Fitting a nanobody to a CobQ/CobB/MinD/ParA domain protein

The surface this nanobody covers is a patch of leucine, phenylalanine and alanine bordered by charged side chains, many of them arginines. It is formed by helices, strands and loops, including the first few residues of the chain. The target is a CobQ/CobB/MinD/ParA nucleotide binding domain-containing protein from an unclassified Acidobacteriota bacterium, and the sequence may be just one domain of it. Every structure and binding effect described here is computed, not measured.

Target: MERCSQSLWNPARNMMLFFDRRNPVVGVEEFRTLRSHLTLIRERQPLQSLLVTSPLPSEGKTVVAANLAQVLVQQREQRVLLVDSDLRYSRMHLSLGASRSPGLSDYLSGAKDELAILQRGPLENLFFIAGGKAASNPTELIGNGRLRLLLRRLCPAFDWIIMDSPPVIPVSDAKLLAEYLDGVLIVVQSDATPHDLARKACQEFASKKIVGVVLNRVKPEYSYGSQYYATTPETKK

Starting nanobody: DVQLQESGGGLVQAGGSLRLSCAASGSISSFLAVGWWRQAPGKEREFVARISYLGFTRLADSVKGRFTISIDSAENTLALQMNRLKPEDTAVYYCFAKDDDEYWGQGTQVTVSS

A model of the two together, with the target as the first chain:
Amino acid sequence: MERCSQSLWNPARNMMLFFDRRNPVVGVEEFRTLRSHLTLIRERQPLQSLLVTSPLPSEGKTVVAANLAQVLVQQREQRVLLVDSDLRYSRMHLSLGASRSPGLSDYLSGAKDELAILQRGPLENLFFIAGGKAASNPTELIGNGRLRLLLRRLCPAFDWIIMDSPPVIPVSDAKLLAEYLDGVLIVVQSDATPHDLARKACQEFASKKIVGVVLNRVKPEYSYGSQYYATTPETKK
Amino acid sequence: DVQLQESGGGLVQAGGSLRLSCAASGSISSFLAVGWWRQAPGKEREFVARISYLGFTRLADSVKGRFTISIDSAENTLALQMNRLKPEDTAVYYCFAKDDDEYWGQGTQVTVSS
Repeated sequence: MERCSQSLWNPARNMMLFFDRRNPVVGVEEFRTLRSHLTLIRERQPLQSLLVTSPLPSEGKTVVAANLAQVLVQQREQRVLLVDSDLRYSRMHLSLGASRSPGLSDYLSGAKDELAILQRGPLENLFFIAGGKAASNPTELIGNGRLRLLLRRLCPAFDWIIMDSPPVIPVSDAKLLAEYLDGVLIVVQSDATPHDLARKACQEFASKKIVGVVLNRVKPEYSYGSQYYATTPETKK
Repeated sequence: DVQLQESGGGLVQAGGSLRLSCAASGSISSFLAVGWWRQAPGKEREFVARISYLGFTRLADSVKGRFTISIDSAENTLALQMNRLKPEDTAVYYCFAKDDDEYWGQGTQVTVSS
């Protein structure tokens, strides 16, 4: 713990369920339900590392990843690593109010070691790796072998590793990332994404890889947050 | 090759304390994780405590608040401080280290009398 730098984070209010305790965010119970589902799956199969992705951009995957990590770290003595692995359009540092660099791309290129890219903020036991400097070759960085090494070195230190990824349909990055991880959680905006595209996104992964689908609903007018619903994947297809 | 040697076991009355040590033939800080497991008679080996190369510790629920794991870099040893010992803590305690492979010590007996 003392071997990584601590920084003050200034998270966006509507993106972080547990940083502002004066006004409880709507959706907390939905994330606790998701945590319970993941914990039950862990009893039946290895599940330490989790890819959070979506069929298309702007479906809420980054919000889901960040809030899931916060809910997981609230369990007694759980240490959680949150990783922004969307190297094309990394945005999680904005949601946390954390530094973008150095981050994952800097490690994957060989410029920095893992101690340099680990951040911890004010929430105890929650750690973050940002996306890092913009990379012209994100797919090559993901596939160059250093990510496998990083995960092997970090796994003994964390109870959960939650990785935010690019969307599945436009690019191959999420499929490549999933090869290194235990499970995939797919976030779908329920009133905007055609179910054919959601099904296509699920088909990019082996069926036993998918641990759940999260239906993201936004109540923008008068709520203090978003509503999220978790479902167990269906056996069809 | 990597060799691990435990010491500090013995007989102690309930409520007492023991400190186990594990010496490594190589640098103990070079492993991804080091720790302790134990095996009581007729039971399977169970996890006790671990410390990662980043310094993050994990203890089993049954020993939290009573046991402390640490590394002494100057002595190149892994330690387990065991306080408020119970008869249920009676077991052979094994030092464990991990990198690409897993390494185990020969074990040291801890017996807690009531």

Residues are numbered sequentially along each chain, with no antibody numbering scheme. The starting binder makes most of its contacts through CDR2, with others from CDR1, CDR3 and the framework. Each step makes one or more substitutions in the baseline, meaning the best design so far, and is compared with it.

Step 1. A33→T is predicted to be tolerated, ranking about level with the baseline. The binder's A33, in CDR1, only grazes target P156, and threonine does the same. The slightly larger side chain finds no new contact, and the baseline keeps alanine.

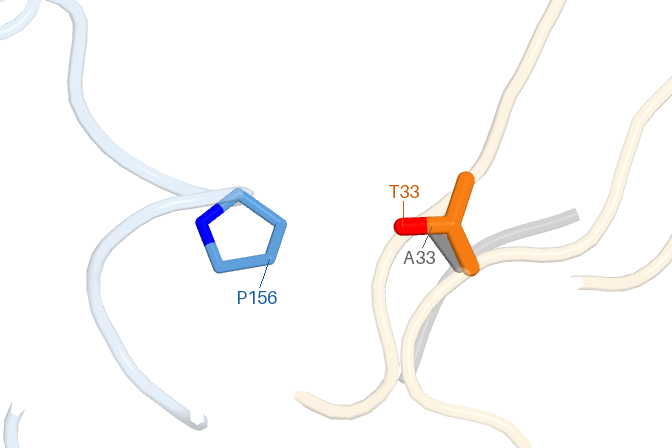
A33→T beside target P156, with the old side chain in gray, the new one in orange and target residues in blue. Each close-up shows one of several predicted models, with close polar atoms joined by dashes; the discussion ignores those that don't recur across predictions.

Step 2. L32→S + F56→E + D99→I ranks worse and is not kept. In the baseline, L32 of CDR1 rests against target R153, F56 of CDR2 lies against target M1, R79, F127, A157 and F158, and D99 of CDR3 hardly reaches target R152. The variant cannot be placed reliably on the target, so its contacts are unknown. Losing hydrophobic packing is a plausible cause, but this step cannot separate the substitutions.

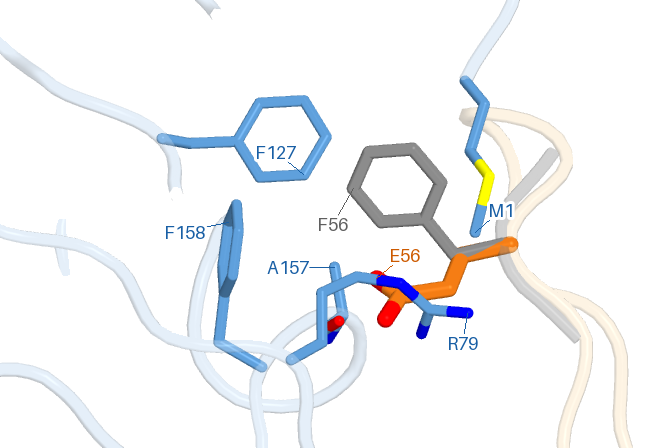
F56→E among target M1, R79, F127, A157 and F158, with the variant laid onto the earlier design's pose.

Step 3. With F56→E alone, predicted binding is weaker. Again no dependable complex emerges, so this substitution is enough to do harm. Glutamate might seem a good partner for target R79, but the site also includes target F127, A157 and F158. Putting a charge against those nonpolar groups probably costs more than the arginine can repay. F56 stays.

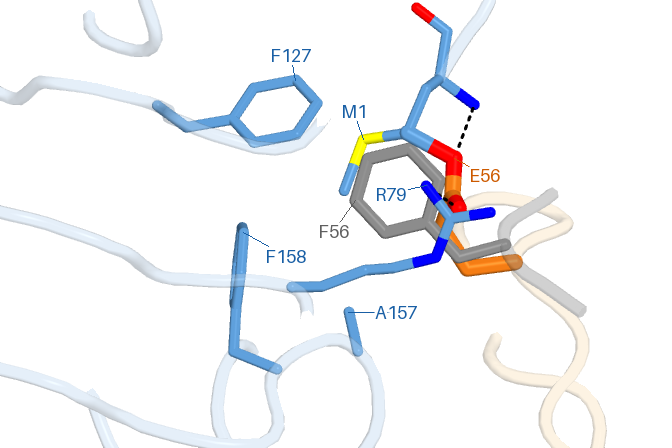
F56→E with target M1, R79, F127, A157 and F158.

Step 4. Y53→Q + L54→E + D100→R is predicted to be damaging and is dropped. In the baseline's CDR2, Y53 packs against target E114 and R153 and hydrogen-bonds to E114, while L54 contacts target L115. D100, in CDR3, forms a salt bridge with target R152. The variant's position is uncertain, and each change is suspect: it removes an aromatic ring, brings a charge to a leucine surface, and turns an attractive charge pair into a potentially repulsive one.

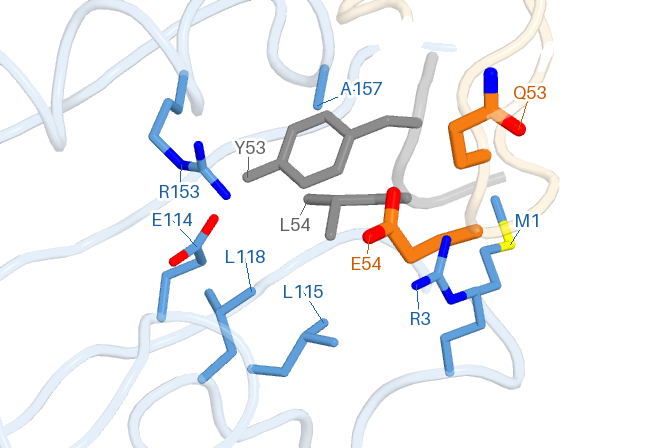
L54→E and Y53→Q near target R3, E114, L115, L118 and R153, with the variant overlaid on the earlier design's pose.

Step 5. F56→V ranks worse than the baseline. Valine keeps the position hydrophobic, yet the model finds no convincing way to dock the variant. A short side chain that branches next to the backbone may be unable to reach across target R79, F127 and F158 as the ring does. Nonpolar character alone is not enough, and F56 remains.

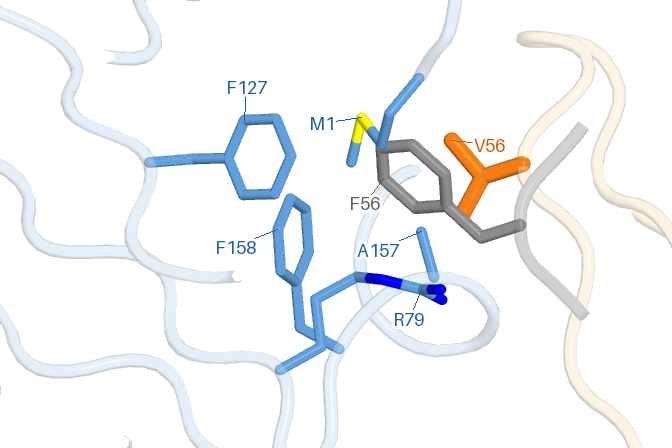
F56→V with target M1, R79, F127, A157 and F158.

Step 6. For L54→Y + F56→D + R58→N, predicted binding is weaker, and the baseline stands. All three lie in CDR2, where R58 normally forms a salt bridge with target D159 and a hydrogen bond to the backbone of target E77. Asparagine cannot supply that charge pair, and aspartate at 56 repeats the chemistry of step 3. With no trustworthy arrangement to inspect, the effect of tyrosine at 54 remains unknown.

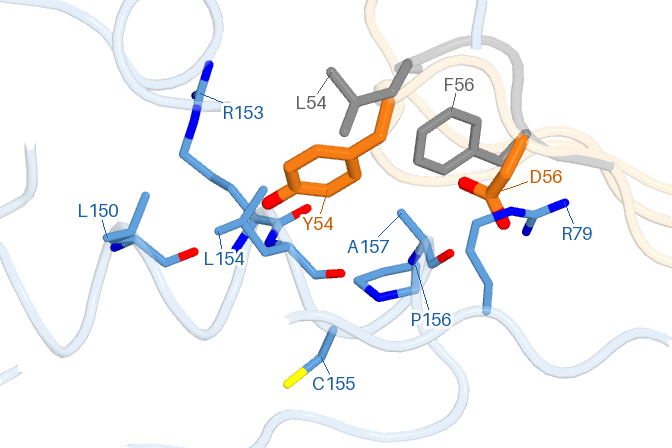
L54→Y and F56→D near target R79, R153, L154, P156 and A157, with the variant set onto the earlier design's pose.

Step 7. L32→Q is predicted to be damaging, so leucine is retained. The binder's L32 leans on target R153, whose side chain offers a nonpolar stem beneath its charged tip. The glutamine variant has no well-defined binding position. This suggests that packing against the arginine is worth more here than offering it a polar partner, which also fits the serine in step 2.

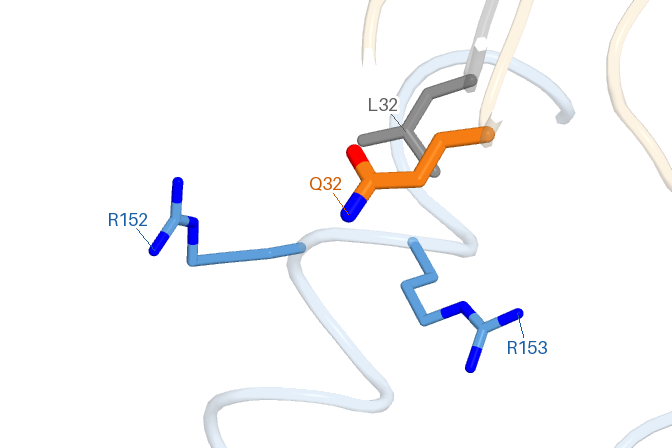
L32→Q beside target R152 and R153.

Step 8. S52→V ranks worse and is set aside. The binder's S52, in CDR2, sits against target A157, and the valine variant cannot be docked with confidence. A nonpolar neighbor would seem to suit valine, so the contacts do not explain the result. Its branched shape or lack of a polar group may be a poor fit for the loop.

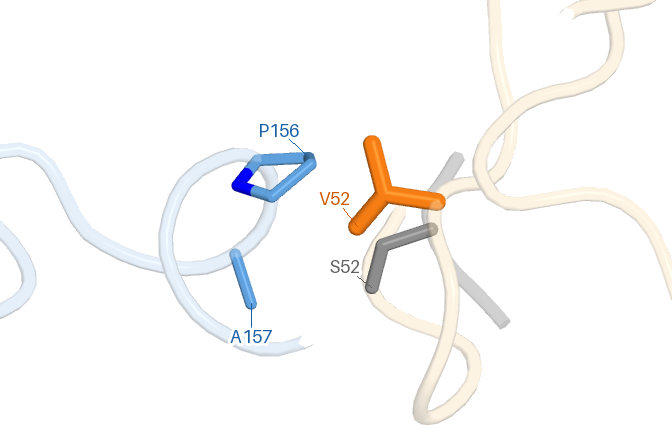
S52→V beside target P156 and A157.

Step 9. With L54→F, predicted binding is stronger, and the variant becomes the baseline. Leucine packed only against target L115, whereas phenylalanine also reaches target E114, L118, R153, L154 and A157. Its backbone hydrogen bond moves from target M1 to R3. Nearby, the binder's Y53 gains contact with target L115, and its F56 with target L118. The larger ring appears to fill a hydrophobic hollow between helical residues that leucine left partly empty.

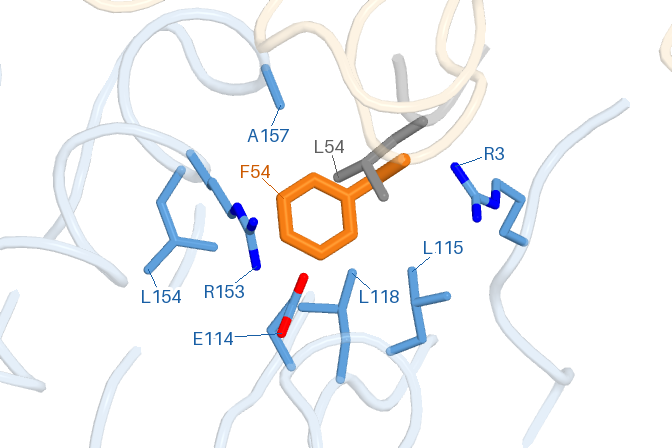
L54→F among target R3, E114, L115, L118, R153, L154 and A157.

Step 10. F56→L ranks far worse and is not adopted. In this baseline, F56 touches target E2, R79, L118, F127, A157 and F158. With leucine, the prediction no longer settles on a reliable complex. One reading is that the loop, with its present neighbors, depends on the ring's broad contact to hold its place.

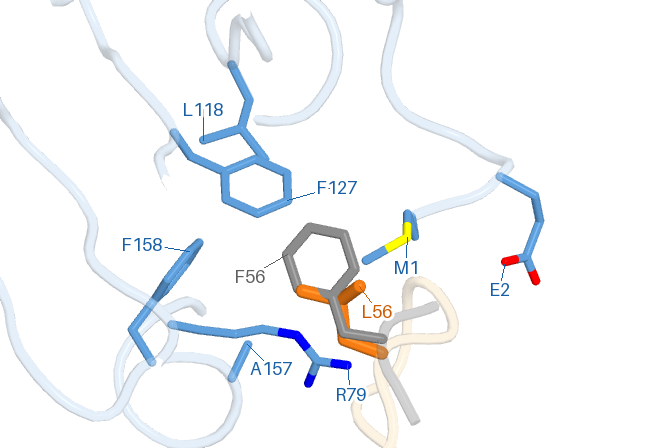
F56→L among target E2, R79, L118, F127, A157 and F158.

Step 11. S29→T + A33→L + S52→D is predicted to be advantageous, and all three are carried forward. In CDR1, T29 only brushes target R3, as serine did, but L33 now packs against target P156, which alanine and threonine scarcely reached. D52 keeps the contact with target A157 and adds P156. Meanwhile, the binder loses hydrogen bonds from Y53 to target E114 and from the T57 backbone to target R79. Better coverage of the proline may outweigh those losses, though no single substitution can be credited.

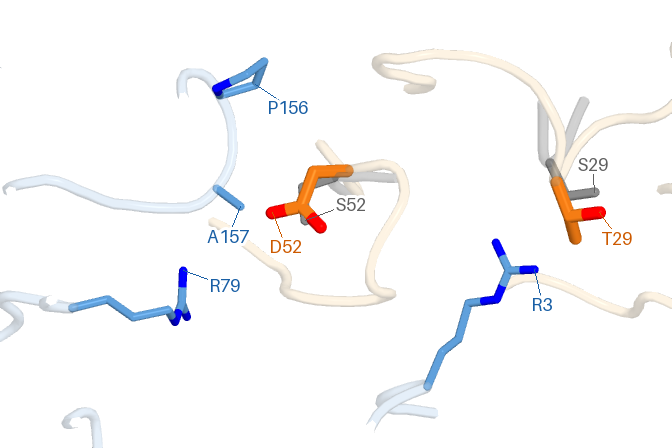
S52→D and S29→T with target R3, R79, P156 and A157.

Step 12. F56→L, made in this new baseline, ranks better and is kept. Leucine holds on to target E2, R79, F127 and F158 while giving up L118 and A157. Around it, polar contacts form: the binder's D52 makes a salt bridge with target R79, its T57 backbone regains the hydrogen bond to R79, and its R58 bonds to the backbone of target A157. The same substitution was very damaging in the step 10 prediction, so context matters. The smaller side chain may let R79 pair with D52, an option that was missing when position 52 was serine.

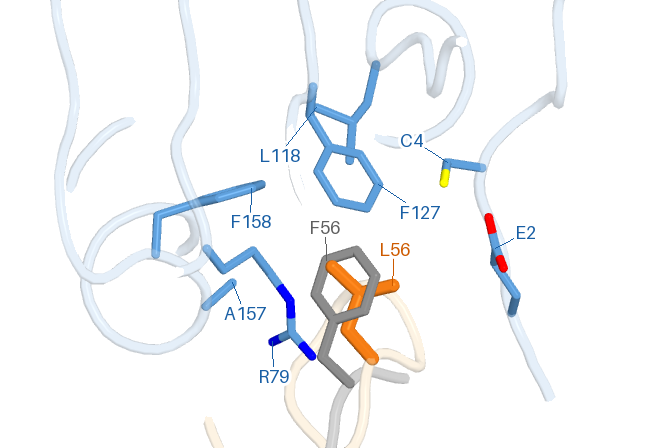
F56→L among target E2, R79, L118, F127, A157 and F158.

Step 13. Y53→W makes predicted binding much weaker, and tyrosine stays. The binder's Y53 now lies against target E114, L115 and R153, hydrogen-bonding to R153 and, through its backbone, to target R3. The tryptophan variant yields no credible placement. Its larger ring system may crowd this space, and it lacks tyrosine's hydroxyl.

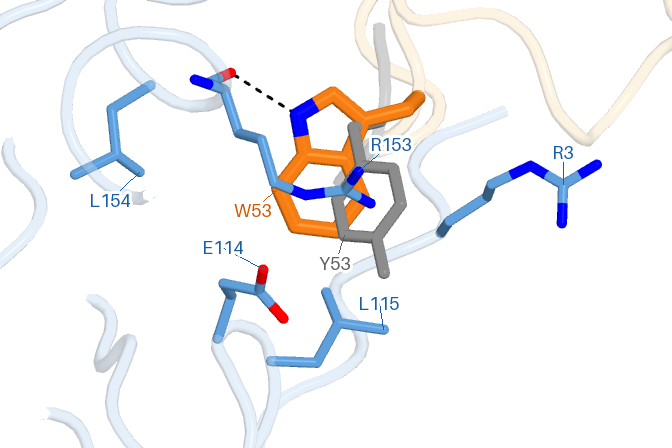
Y53→W among target R3, E114, L115, R153 and L154.

Step 14. L56→A is predicted to be severely damaging and is discarded. Leucine covers target E2, R79, F127 and F158, and with alanine the binder's position becomes uncertain. A lone methyl group probably leaves too much of that surface uncovered. Whatever room leucine makes for nearby polar contacts, the site still seems to need a sizable hydrophobic side chain.

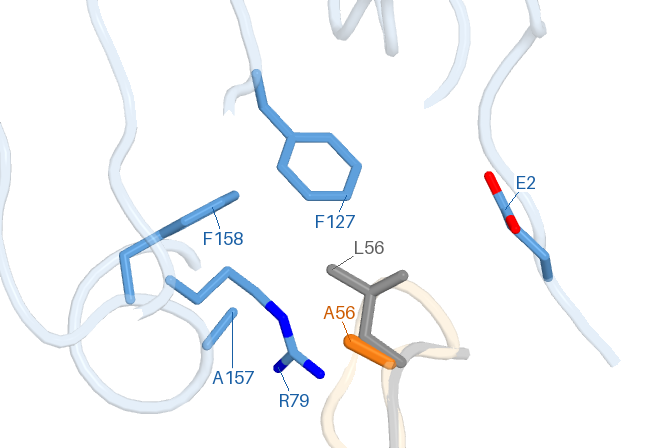
L56→A with target E2, R79, F127, A157 and F158, the variant superimposed on the earlier design's pose.

Step 15. Y53→N + F54→L + G55→D ranks far worse, leaving the baseline unchanged. N53 hydrogen-bonds to target R3 and the R153 backbone but loses tyrosine's packing. L54 touches target L115, L118, L154 and F158, yet gives up E114, R153 and the backbone bond to R3. Where glycine made little contact, D55 meets target M1 and forms a salt bridge with R3. Elsewhere, the binder's D52 loses its salt bridge to target R79, and its L56 loses target E2 and F158. The new charge pair apparently cannot offset these losses, although the blame cannot be divided among the substitutions.

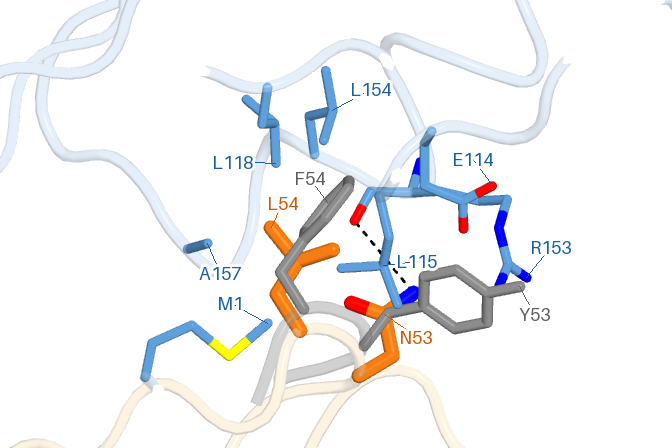
F54→L and Y53→N among target M1, E114, L115, L118, R153, L154 and A157.

The best design is the one from step 12, which carries S29→T + A33→L + S52→D + L54→F + F56→L. It ranks far better than the starting nanobody, and its predicted interface is moderately confident.

Final nanobody: DVQLQESGGGLVQAGGSLRLSCAASGSITSFLLVGWWRQAPGKEREFVARIDYFGLTRLADSVKGRFTISIDSAENTLALQMNRLKPEDTAVYYCFAKDDDEYWGQGTQVTVSS

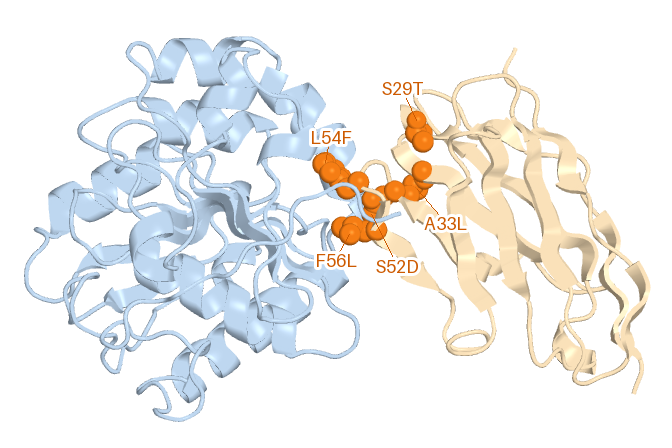
The whole final complex, with the target in pale blue, the binder in pale orange and side chains that differ from the start as orange spheres.

For this target, the predictions favor a binder anchored by CDR2. They prefer tyrosine at 53 against target E114, L115 and R153, and phenylalanine at 54 reaching target L115, L118 and L154. Position 56 needs a substantial hydrophobic side chain against target F127 and F158: phenylalanine in the earlier designs, and leucine once T29, L33 and D52 are present. In CDR1, leucine at 32 suits target R153, and leucine at 33 covers target P156, though its benefit was never isolated.

Around this core, the modelled interface pairs opposite charges: binder D52 with target R79, binder R58 with target D159, binder D100 with target R152, and the framework's D61 and K64 with target R76 and E77. None of these charged residues was tested alone. The predictions argue against acidic or small side chains at 56, glutamine at 32, valine at 52, tryptophan at 53, and trading the aromatic pair at 53 and 54 for smaller or more polar residues.